# Side-chain replacements in a minibinder for the copper chaperone PCu(A)C

The target is the copper chaperone PCu(A)C from Gammaproteobacteria.

Target sequence: MLKMFRLVMVLFAASYTALAGAADMGAMVMHPWVREAPPTAAALGAFMVLQNHGAKPLVLVGAESAAAGEVQLHRTVMADGMAKMIRQNSIEIPAGGQVEFKPGDYHLMLMKPKQVLKAGDKVGITLKFKDGSSLPATFEVRAGMAMPMNHGNMHSGH

Starting binder sequence: EEEEEEEEELLKKKEIEKKAKMLLKMFKEAEKEPDKEKRDYILFFIYELFYESGELAKEVYKKLEEEVKKGGENPFIKEFLKDTKSWLQ

Structure prediction before any mutation:
């Protein structure tokens, strides 16, 4: 019992230290959203613009969400007239730059969703960087076939 | 002007057929994939590519329906069509 209590106190201290935010380094999440999927979907896509206002490159190496069993980094590419998704081990955000996560390009993939997510729901996703910093953000679930302004057509949302 | 509009409609029709053929190929890949996790990646990607059809989505959907009517037995196409029909309203 005494050893478990001391171990728990050490883990709490380490956890609080590991929560030092990438926002202090100038990282910002802009326009975060998750695309709604059918209730039976095994994964959902999440999108954003990840900005780095700092003076040094940031390297995104992962993400976590209580709404999913796992969050993966992916990029869609066109090869041989066919689109492919390629898992990314990391994504670099240049100093003073940004990377857009959008349908058909970079995205977060929420694997094994723990609940049905509907348009209007909020999803917490914490970004993890190579330097050990983290950036929590709230993503809004949007309808899967948002109509951006084209009359009579259903269109994918942003 | 009329000739230009006819050319635009032909190009649009070819793009619709191209997108539908790509999705059908991916549905066949999903049907052949025995690993559920890998199959789920393919199916997720099919949905994302369909969402990105833009104004062509209704016509692409109709092409997929035509394929099922030809006697397609792919359960993933049938489930997809059922799942996405209300999104085209």
């Amino acid at each position: 019992m005494l050893k478990m209590f001391r171990l728990v106190m050490v883990l709490f201290a380490a956890s609080y230290t590991a929560l030092a935010g990438a926002a202090d380094m100038g990282a910002m999440v802009m326009h975060p959203w998750v695309r709604e999927a059918p209730p039976t979907a095994a994964a959902l896509g999440a999108f954003m613009v990840l900005q780095n206002h700092g003076a040094k490159p940031l390297v995104l190496v992962g993400a976590e969400s209580a709404a999913a069993g796992e969050v993966q980094l992916h990029r869609t590419v066109m090869a041989d007239g066919m689109a492919k998704m390629i898992r990314q081990n990391s994504i670099e955000i240049p100093a003073g730059g940004q990377v857009e996560f959008k349908p058909g390009d970079y995205h977060l993939m929420l694997m094994k969703p723990k609940q049905v997510l509907k348009a209007g729901d909020k999803v917490g996703i914490t970004l993890k960087f190579k330097d050990g910093s983290s950036l929590p953000a709230t993503f809004e679930v949007r309808a899967g076939m948002a109509m951006p302004m084209n009359h009579g057509n259903m269109h994918s949302g942003h | 002007e009329e000739e230009e509009e006819e050319e635009e409609e032909l190009l649009k029709k070819k793009e619709i057929e191209k997108k539908a053929k790509m999705l059908l190929k991916m549905f066949k890949e999903a049907e052949k994939e025995p690993d559920k996790e890998k199959r789920d990646y393919i199916l997720f990607f099919i949905y994302e590519l369909f969402y990105e059809s833009g104004e062509l989505a209704k016509e692409v959907y109709k092409k997929l329906e035509e394929e099922v009517k030809k006697g397609g037995e792919n359960p993933f196409i049938k489930e997809f069509l059922k799942d996405t029909k209300s999104w085209l309203q």

Every structure and binding outcome described here is computed rather than measured.

## p.Phe45Ile

With p.Phe45Ile, the binder is expected to bind more tightly. In helix 2 of the binder, Phe45 rests against target Thr76, Ala83, Lys84 and Met85, all in strands. Isoleucine keeps all but Thr76, and binder Glu29 gains a contact with target Met82. A smaller, branched hydrophobic side chain may let the helix settle more comfortably on these strands. Ile45 is carried forward.

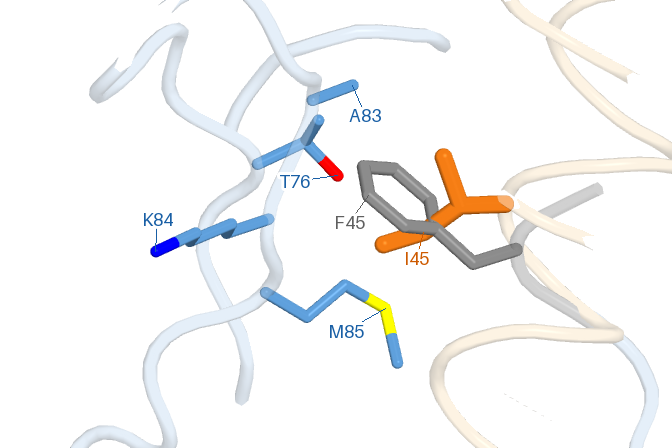
Binder p.Phe45Ile, with the old side chain in gray, the new one in orange, and target Thr76, Ala83, Lys84 and Met85 in blue. Throughout, dashed lines are the polar contacts of just the one model drawn; a bond that most other predictions lack is treated as absent in the text.

## p.Glu1Ser + p.Gly72Asn

Within the binder, the p.Glu1Ser + p.Gly72Asn change increases predicted affinity for the target. Both positions lie in loops, and neither touches the target consistently before or after. Elsewhere, binder Trp87 loses its contact with target Pro38. The contacts do not explain the gain, and neither replacement can be credited alone. Both are kept.

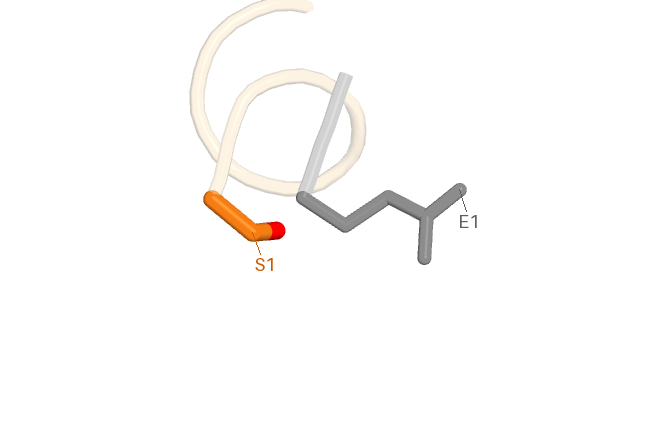
Binder p.Glu1Ser, with the old binder laid onto the new pose and no target residue near enough to draw.

## p.Glu48Leu + p.Phe50Trp

Next comes p.Glu48Leu + p.Phe50Trp, and the result is predicted to be a far looser binder than the best design so far. In helix 2, binder Glu48 forms a salt bridge with target Arg35. Leucine has no charge to offer: it meets target Phe47 and Pro103, and hydrogen-bonds to Arg35 through its backbone. Binder Phe50 lies against target Met145, whereas the larger tryptophan finds no lasting partner.

The pose shifts, and binder Tyr51 and Glu52 lose their interactions with target Arg35. Disruption around this arginine is a plausible cause, although the two replacements cannot be separated. Neither is kept.

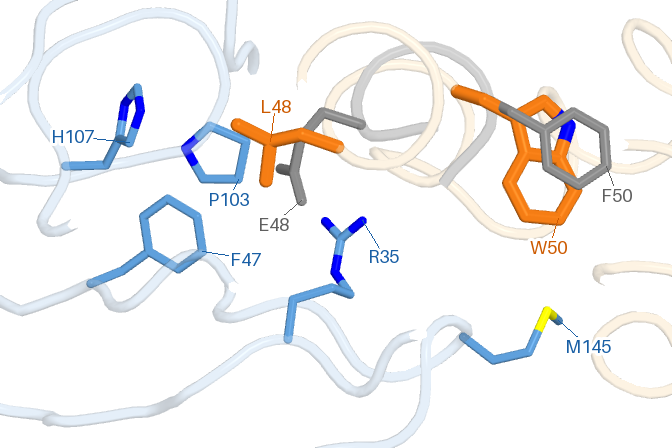
Binder p.Glu48Leu + p.Phe50Trp with target Arg35, Phe47, Pro103, His107 and Met145.

## p.Phe44Leu + p.Glu79Leu

The p.Phe44Leu + p.Glu79Leu variant is set against the best design so far, and its predicted binding is far inferior. From helix 2, binder Phe44 spreads over target Ala43, Leu44, Gly45, Met85, His107 and Met109. Leucine reaches only Ala43 and the methionines. In helix 4, binder Glu79 merely grazes target Thr40, and its replacement makes no stable contact.

The loss of the broad aromatic ring is the likelier cause, suggesting that hydrophobicity alone does not suffice on this patch. The pair is dropped.

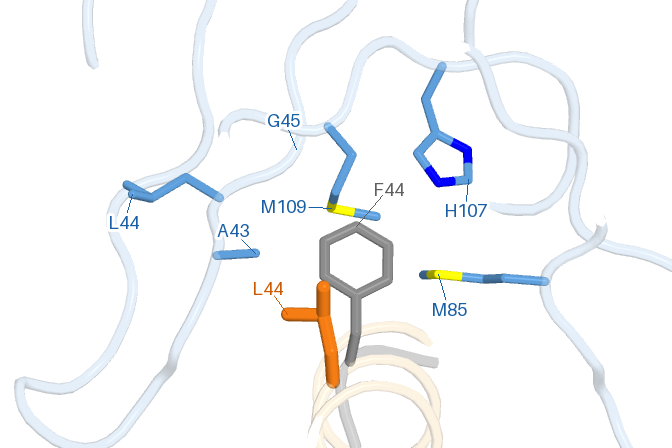
Binder p.Phe44Leu with target Ala43, Leu44, Gly45, Met85, His107 and Met109.

## p.Glu52Gln + p.Gly54Leu

In the case of p.Glu52Gln + p.Gly54Leu, predicted binding suffers severely. Binder Glu52, in helix 2, pairs its charge with target Arg35 and leans on target Pro103, while Gly54, in a binder loop, has no consistent partner. The variant cannot be placed reliably on the target, so its contacts are unknown. Glutamine removes the charge, and leucine adds bulk and restricts the loop backbone. Either could be responsible, and neither is retained.

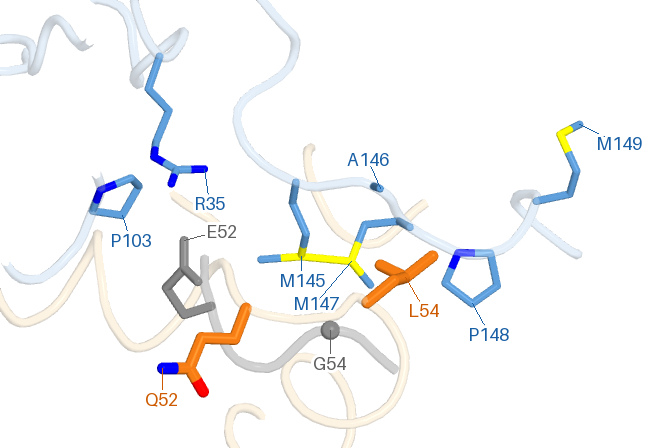
Binder p.Glu52Gln + p.Gly54Leu laid onto the earlier design's pose, with target Arg35, Pro103 and Met145 through Met149.

## p.Asp40Ile + p.Trp87Tyr

With p.Asp40Ile + p.Trp87Tyr, the binder is expected to bind more tightly. Binder position 40, in helix 2, touches target Ala42 before and after, and isoleucine is plausibly a better neighbour for that methyl group than a carboxylate is. In helix 4, binder Trp87 contacts target Glu36, Ala37, Gly144 and Met145; the smaller tyrosine keeps Gly144 and Met145.

Meanwhile, binder Glu48 gives up its salt bridge with target Arg35 and settles against target Pro103, so that particular bridge appears dispensable. The gain belongs to the pair, and both replacements enter the best design so far.

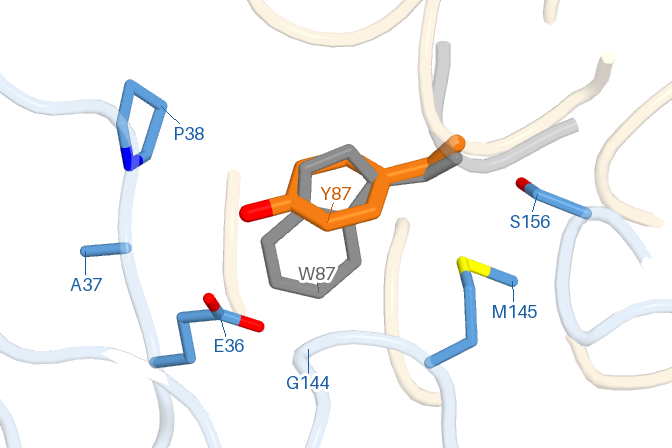
Binder p.Trp87Tyr with target Glu36, Ala37, Pro38, Gly144 and Met145.

## p.Gly54Met

Within the binder, the p.Gly54Met change sharply decreases predicted affinity. The loop glycine only brushes target Met145, whereas methionine presses against target Met145 and Pro148. However, binder Glu52 loses target Arg35 and Pro103, and binder Glu37 loses its salt bridge with target Arg87 and sits near the like-charged target Glu70.

A new local contact can evidently come at a cost elsewhere. Together with the leucine variant, this suggests that the loop needs glycine's small size or flexibility. Gly54 stays.

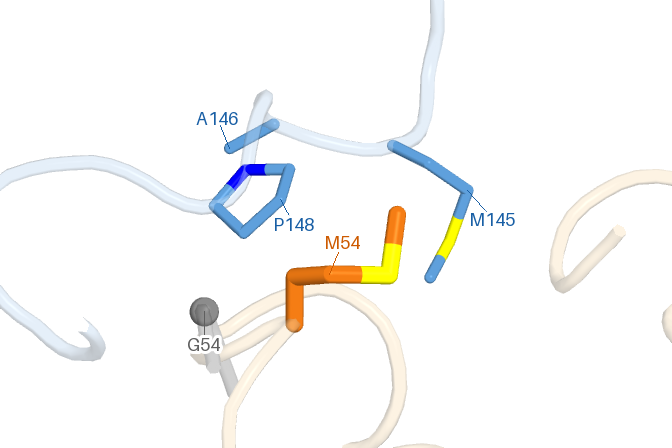
Binder p.Gly54Met with target Met145, Ala146 and Pro148.

## p.Lys36Glu + p.Tyr51Gln

The p.Lys36Glu + p.Tyr51Gln variant is compared with the best design so far, and its modelled binding is inferior. Both positions are in binder helix 2. Lys36 has no regular partner, while glutamate there forms a salt bridge with target Lys112. Binder Tyr51 lies against target Arg35 and Gly144; glutamine keeps both, adds target Met145, and hydrogen-bonds to Arg35 and the Gly144 backbone.

Against these gains, binder Glu52 loses its bridge to target Arg35, and binder Lys25 and Met26 let go of target Asp80 and Ala83, respectively. The new polar contacts may not repay these losses. The variant is set aside.

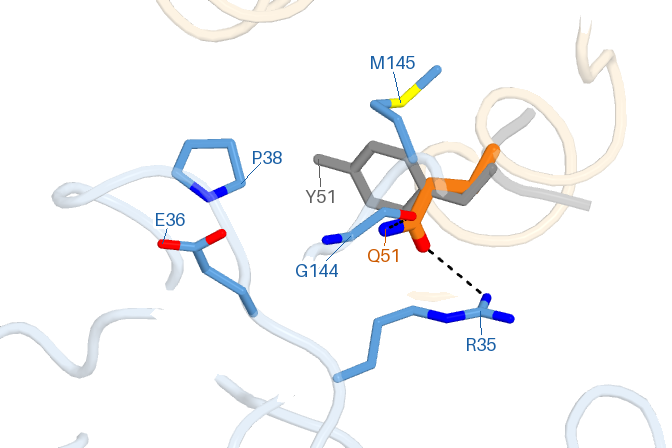
Binder p.Tyr51Gln with target Arg35, Glu36, Pro38, Gly144 and Met145.

## p.Phe44Pro + p.Tyr47Phe

Under evaluation here is p.Phe44Pro + p.Tyr47Phe, and the result is computed to be a much looser binder than the best design so far. Binder position 47 touches target Pro38 with or without its hydroxyl. Proline at binder position 44, in contrast, only skims target Ala43, Met85 and Met109, giving up the ring's extensive packing.

Proline also lacks the backbone amide hydrogen that a helix uses, so it may distort helix 2. Consistent with this, binder Glu37 loses its links to target Gln72 and Arg87. Proline is the probable cause, though it is not tested alone, and both replacements are discarded.

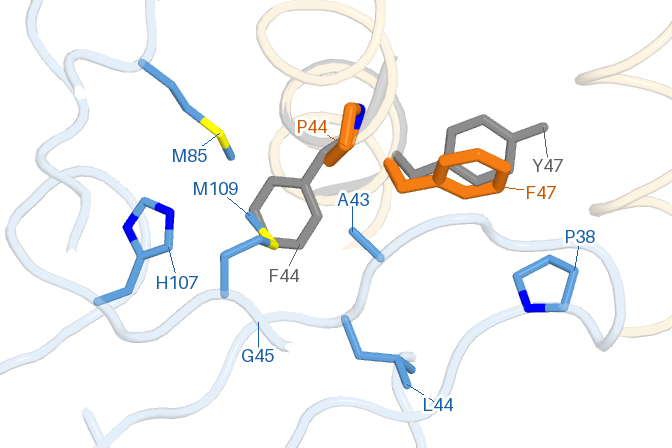
Binder p.Phe44Pro + p.Tyr47Phe with target Pro38, Ala43, Leu44, Gly45, Met85, His107 and Met109.

## p.Glu4Leu + p.Lys36Glu

As for p.Glu4Leu + p.Lys36Glu, predicted binding is essentially unaffected. Neither binder position 4, in helix 1, nor position 36 holds a contact before or after, and the bridge to target Lys112 does not recur. This hints that p.Tyr51Gln accounts for the earlier decline in company with p.Lys36Glu. The best design so far is unchanged.

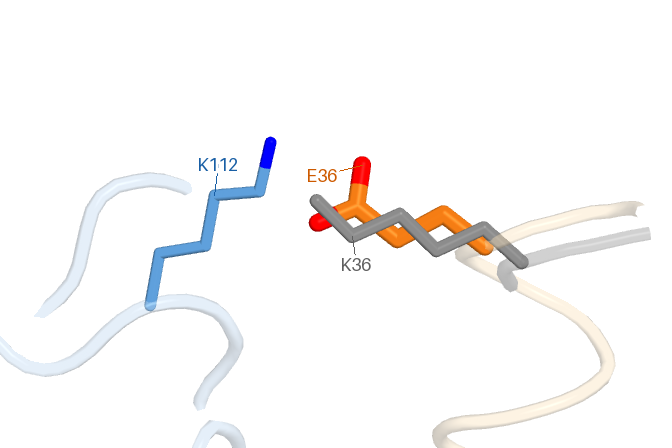
Binder p.Lys36Glu with target Lys112.

## p.Tyr51Asn

With p.Tyr51Asn, the binder is expected to bind less tightly. Asparagine still touches target Arg35 but trades target Gly144 for Met145, and neighbouring binder Glu52 loses target Arg35 and Pro103. Both amides tried at position 51 thus coincide with loss of the Glu52 salt bridge. The tyrosine ring may help hold the arginine where the glutamate can reach it. Tyr51 is retained.

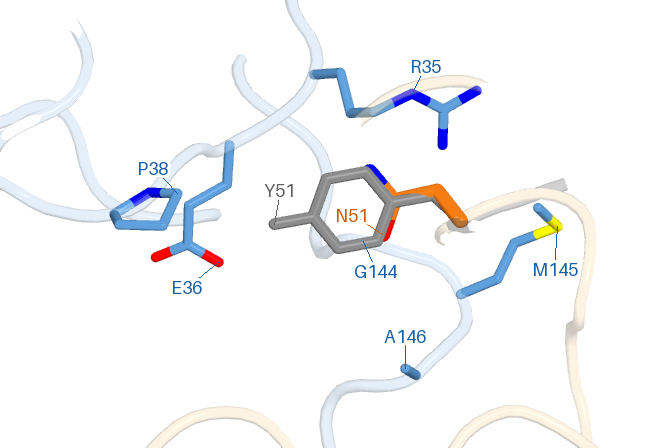
Binder p.Tyr51Asn with target Arg35, Glu36, Pro38, Gly144, Met145 and Ala146.

## p.Tyr41Asp

Within the binder, the p.Tyr41Asp change decreases computed affinity. Tyr41, in helix 2, hydrogen-bonds to target Gln72 and nestles against target His74, Met85, Met109 and Met111. Aspartate keeps only Met85, and the bridge from binder Glu37 to target Arg87 also disappears. A short, charged side chain seems poorly suited to this methionine-rich surface, and Tyr41 stays.

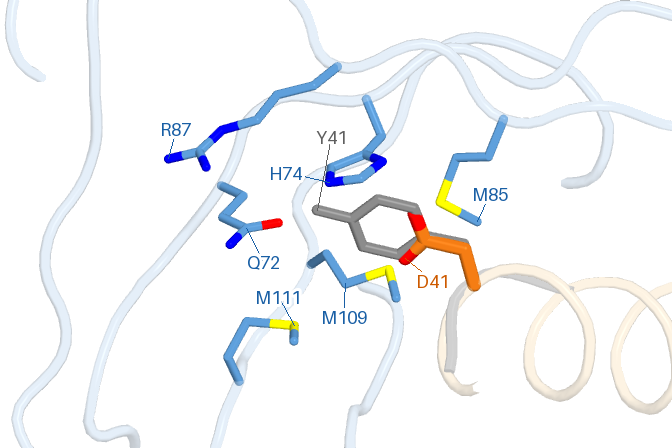
Binder p.Tyr41Asp with target Gln72, His74, Met85, Arg87, Met109 and Met111.

## p.Glu48Met

The next replacement is p.Glu48Met, and it yields a binder predicted to be looser than the best design so far. Binder Glu48 now touches target Pro103 and hydrogen-bonds to the backbone of target Gly104. Methionine contacts both residues but lacks that bond. Binder Met26 also loses target Ala83, and binder Glu37 its bridge to target Arg87. As the leucine variant also hints, this site may prefer a polar group to a purely hydrophobic one. Glu48 remains.

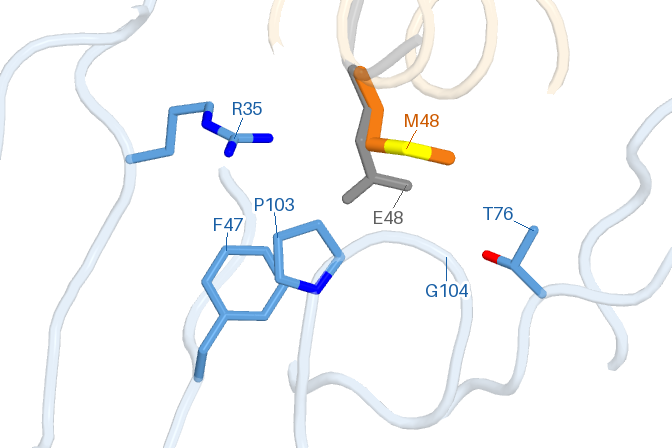
Binder p.Glu48Met with target Arg35, Phe47, Thr76, Pro103 and Gly104.

## p.Ala57Val

The p.Ala57Val variant is set against the best design so far, and its predicted binding is inferior. In binder helix 3, alanine and valine both touch target Met145, and binder Tyr87 even gains target Pro38. The contacts leave the decline unexplained; valine's extra bulk or weaker helix preference could contribute. Ala57 is kept.

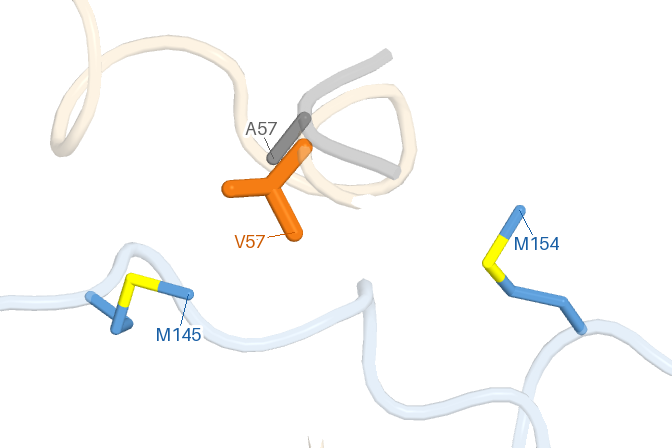
Binder p.Ala57Val with target Met145 and Met154.

## p.Glu48Met + p.Tyr51Arg

On the matter of p.Glu48Met + p.Tyr51Arg, predicted binding suffers greatly. No trustworthy pose emerges, so new contacts cannot be assigned. The binder gives up the carboxylate that bonds to target Gly104 and the ring that lies against target Arg35 and Gly144. Since p.Glu48Met alone costs less, the new arginine probably adds to the damage, perhaps by repelling target Arg35. Neither replacement is adopted.

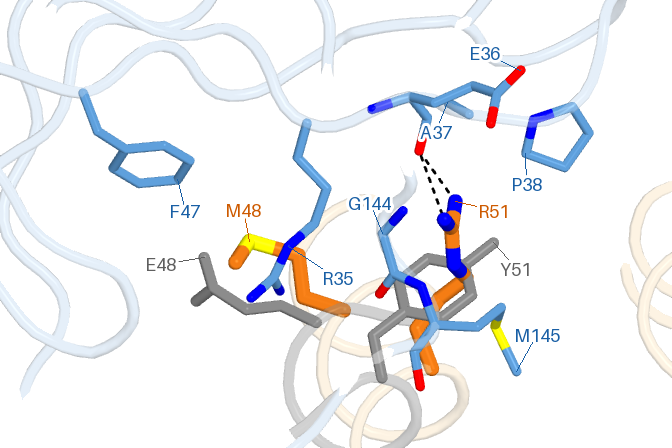
Binder p.Glu48Met + p.Tyr51Arg with target Arg35, Glu36, Pro38, Phe47, Gly144 and Met145.

## The final design

The best design overall carries p.Glu1Ser + p.Asp40Ile + p.Phe45Ile + p.Gly72Asn + p.Trp87Tyr. It is predicted to bind far better than the starting design, with a confidently modelled interface.

Final binder sequence: SEEEEEEEELLKKKEIEKKAKMLLKMFKEAEKEPDKEKRIYILFIIYELFYESGELAKEVYKKLEEEVKKGNENPFIKEFLKDTKSYLQ

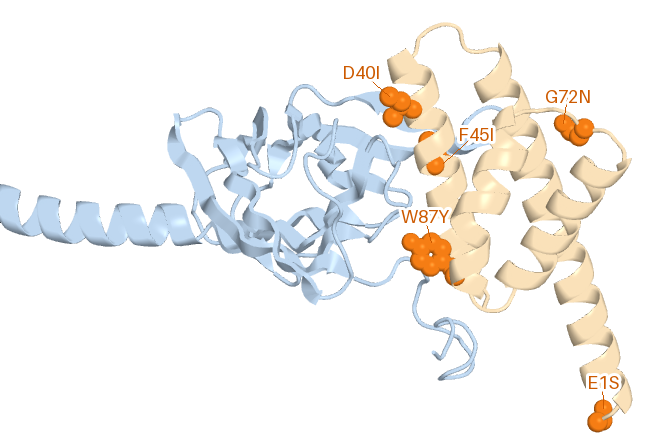
The whole final complex, with the target in pale blue, the binder in pale orange, and side chains that differ from the start as orange spheres.

## What the target wants from a binder

Binder helix 2 carries most of the modelled interface. Against the target's methionine-rich strands, the predictions favor aromatic rings at binder Tyr41 and Phe44, beside a compact hydrophobic Ile45. Around target Arg35, Pro103 and Gly104, they favor aromatic binder Tyr51 with acidic Glu48 and Glu52, although Glu52 is never replaced alone. Near target Met145, they favor small binder residues, Gly54 and Ala57.

Binder Ile40 and Tyr87 are favored as a pair, as are Ser1 and Asn72 away from the interface. Supporting contacts come from binder Glu37, which meets target Gln72 and Arg87, and from helix 1 around target Met82.

The predictions disfavor giving up the rings at binder positions 41, 44 and 51, making position 48 hydrophobic, or enlarging positions 54 and 57. They also caution against judging a replacement by its new contacts alone, since these can come with losses across the rest of the interface.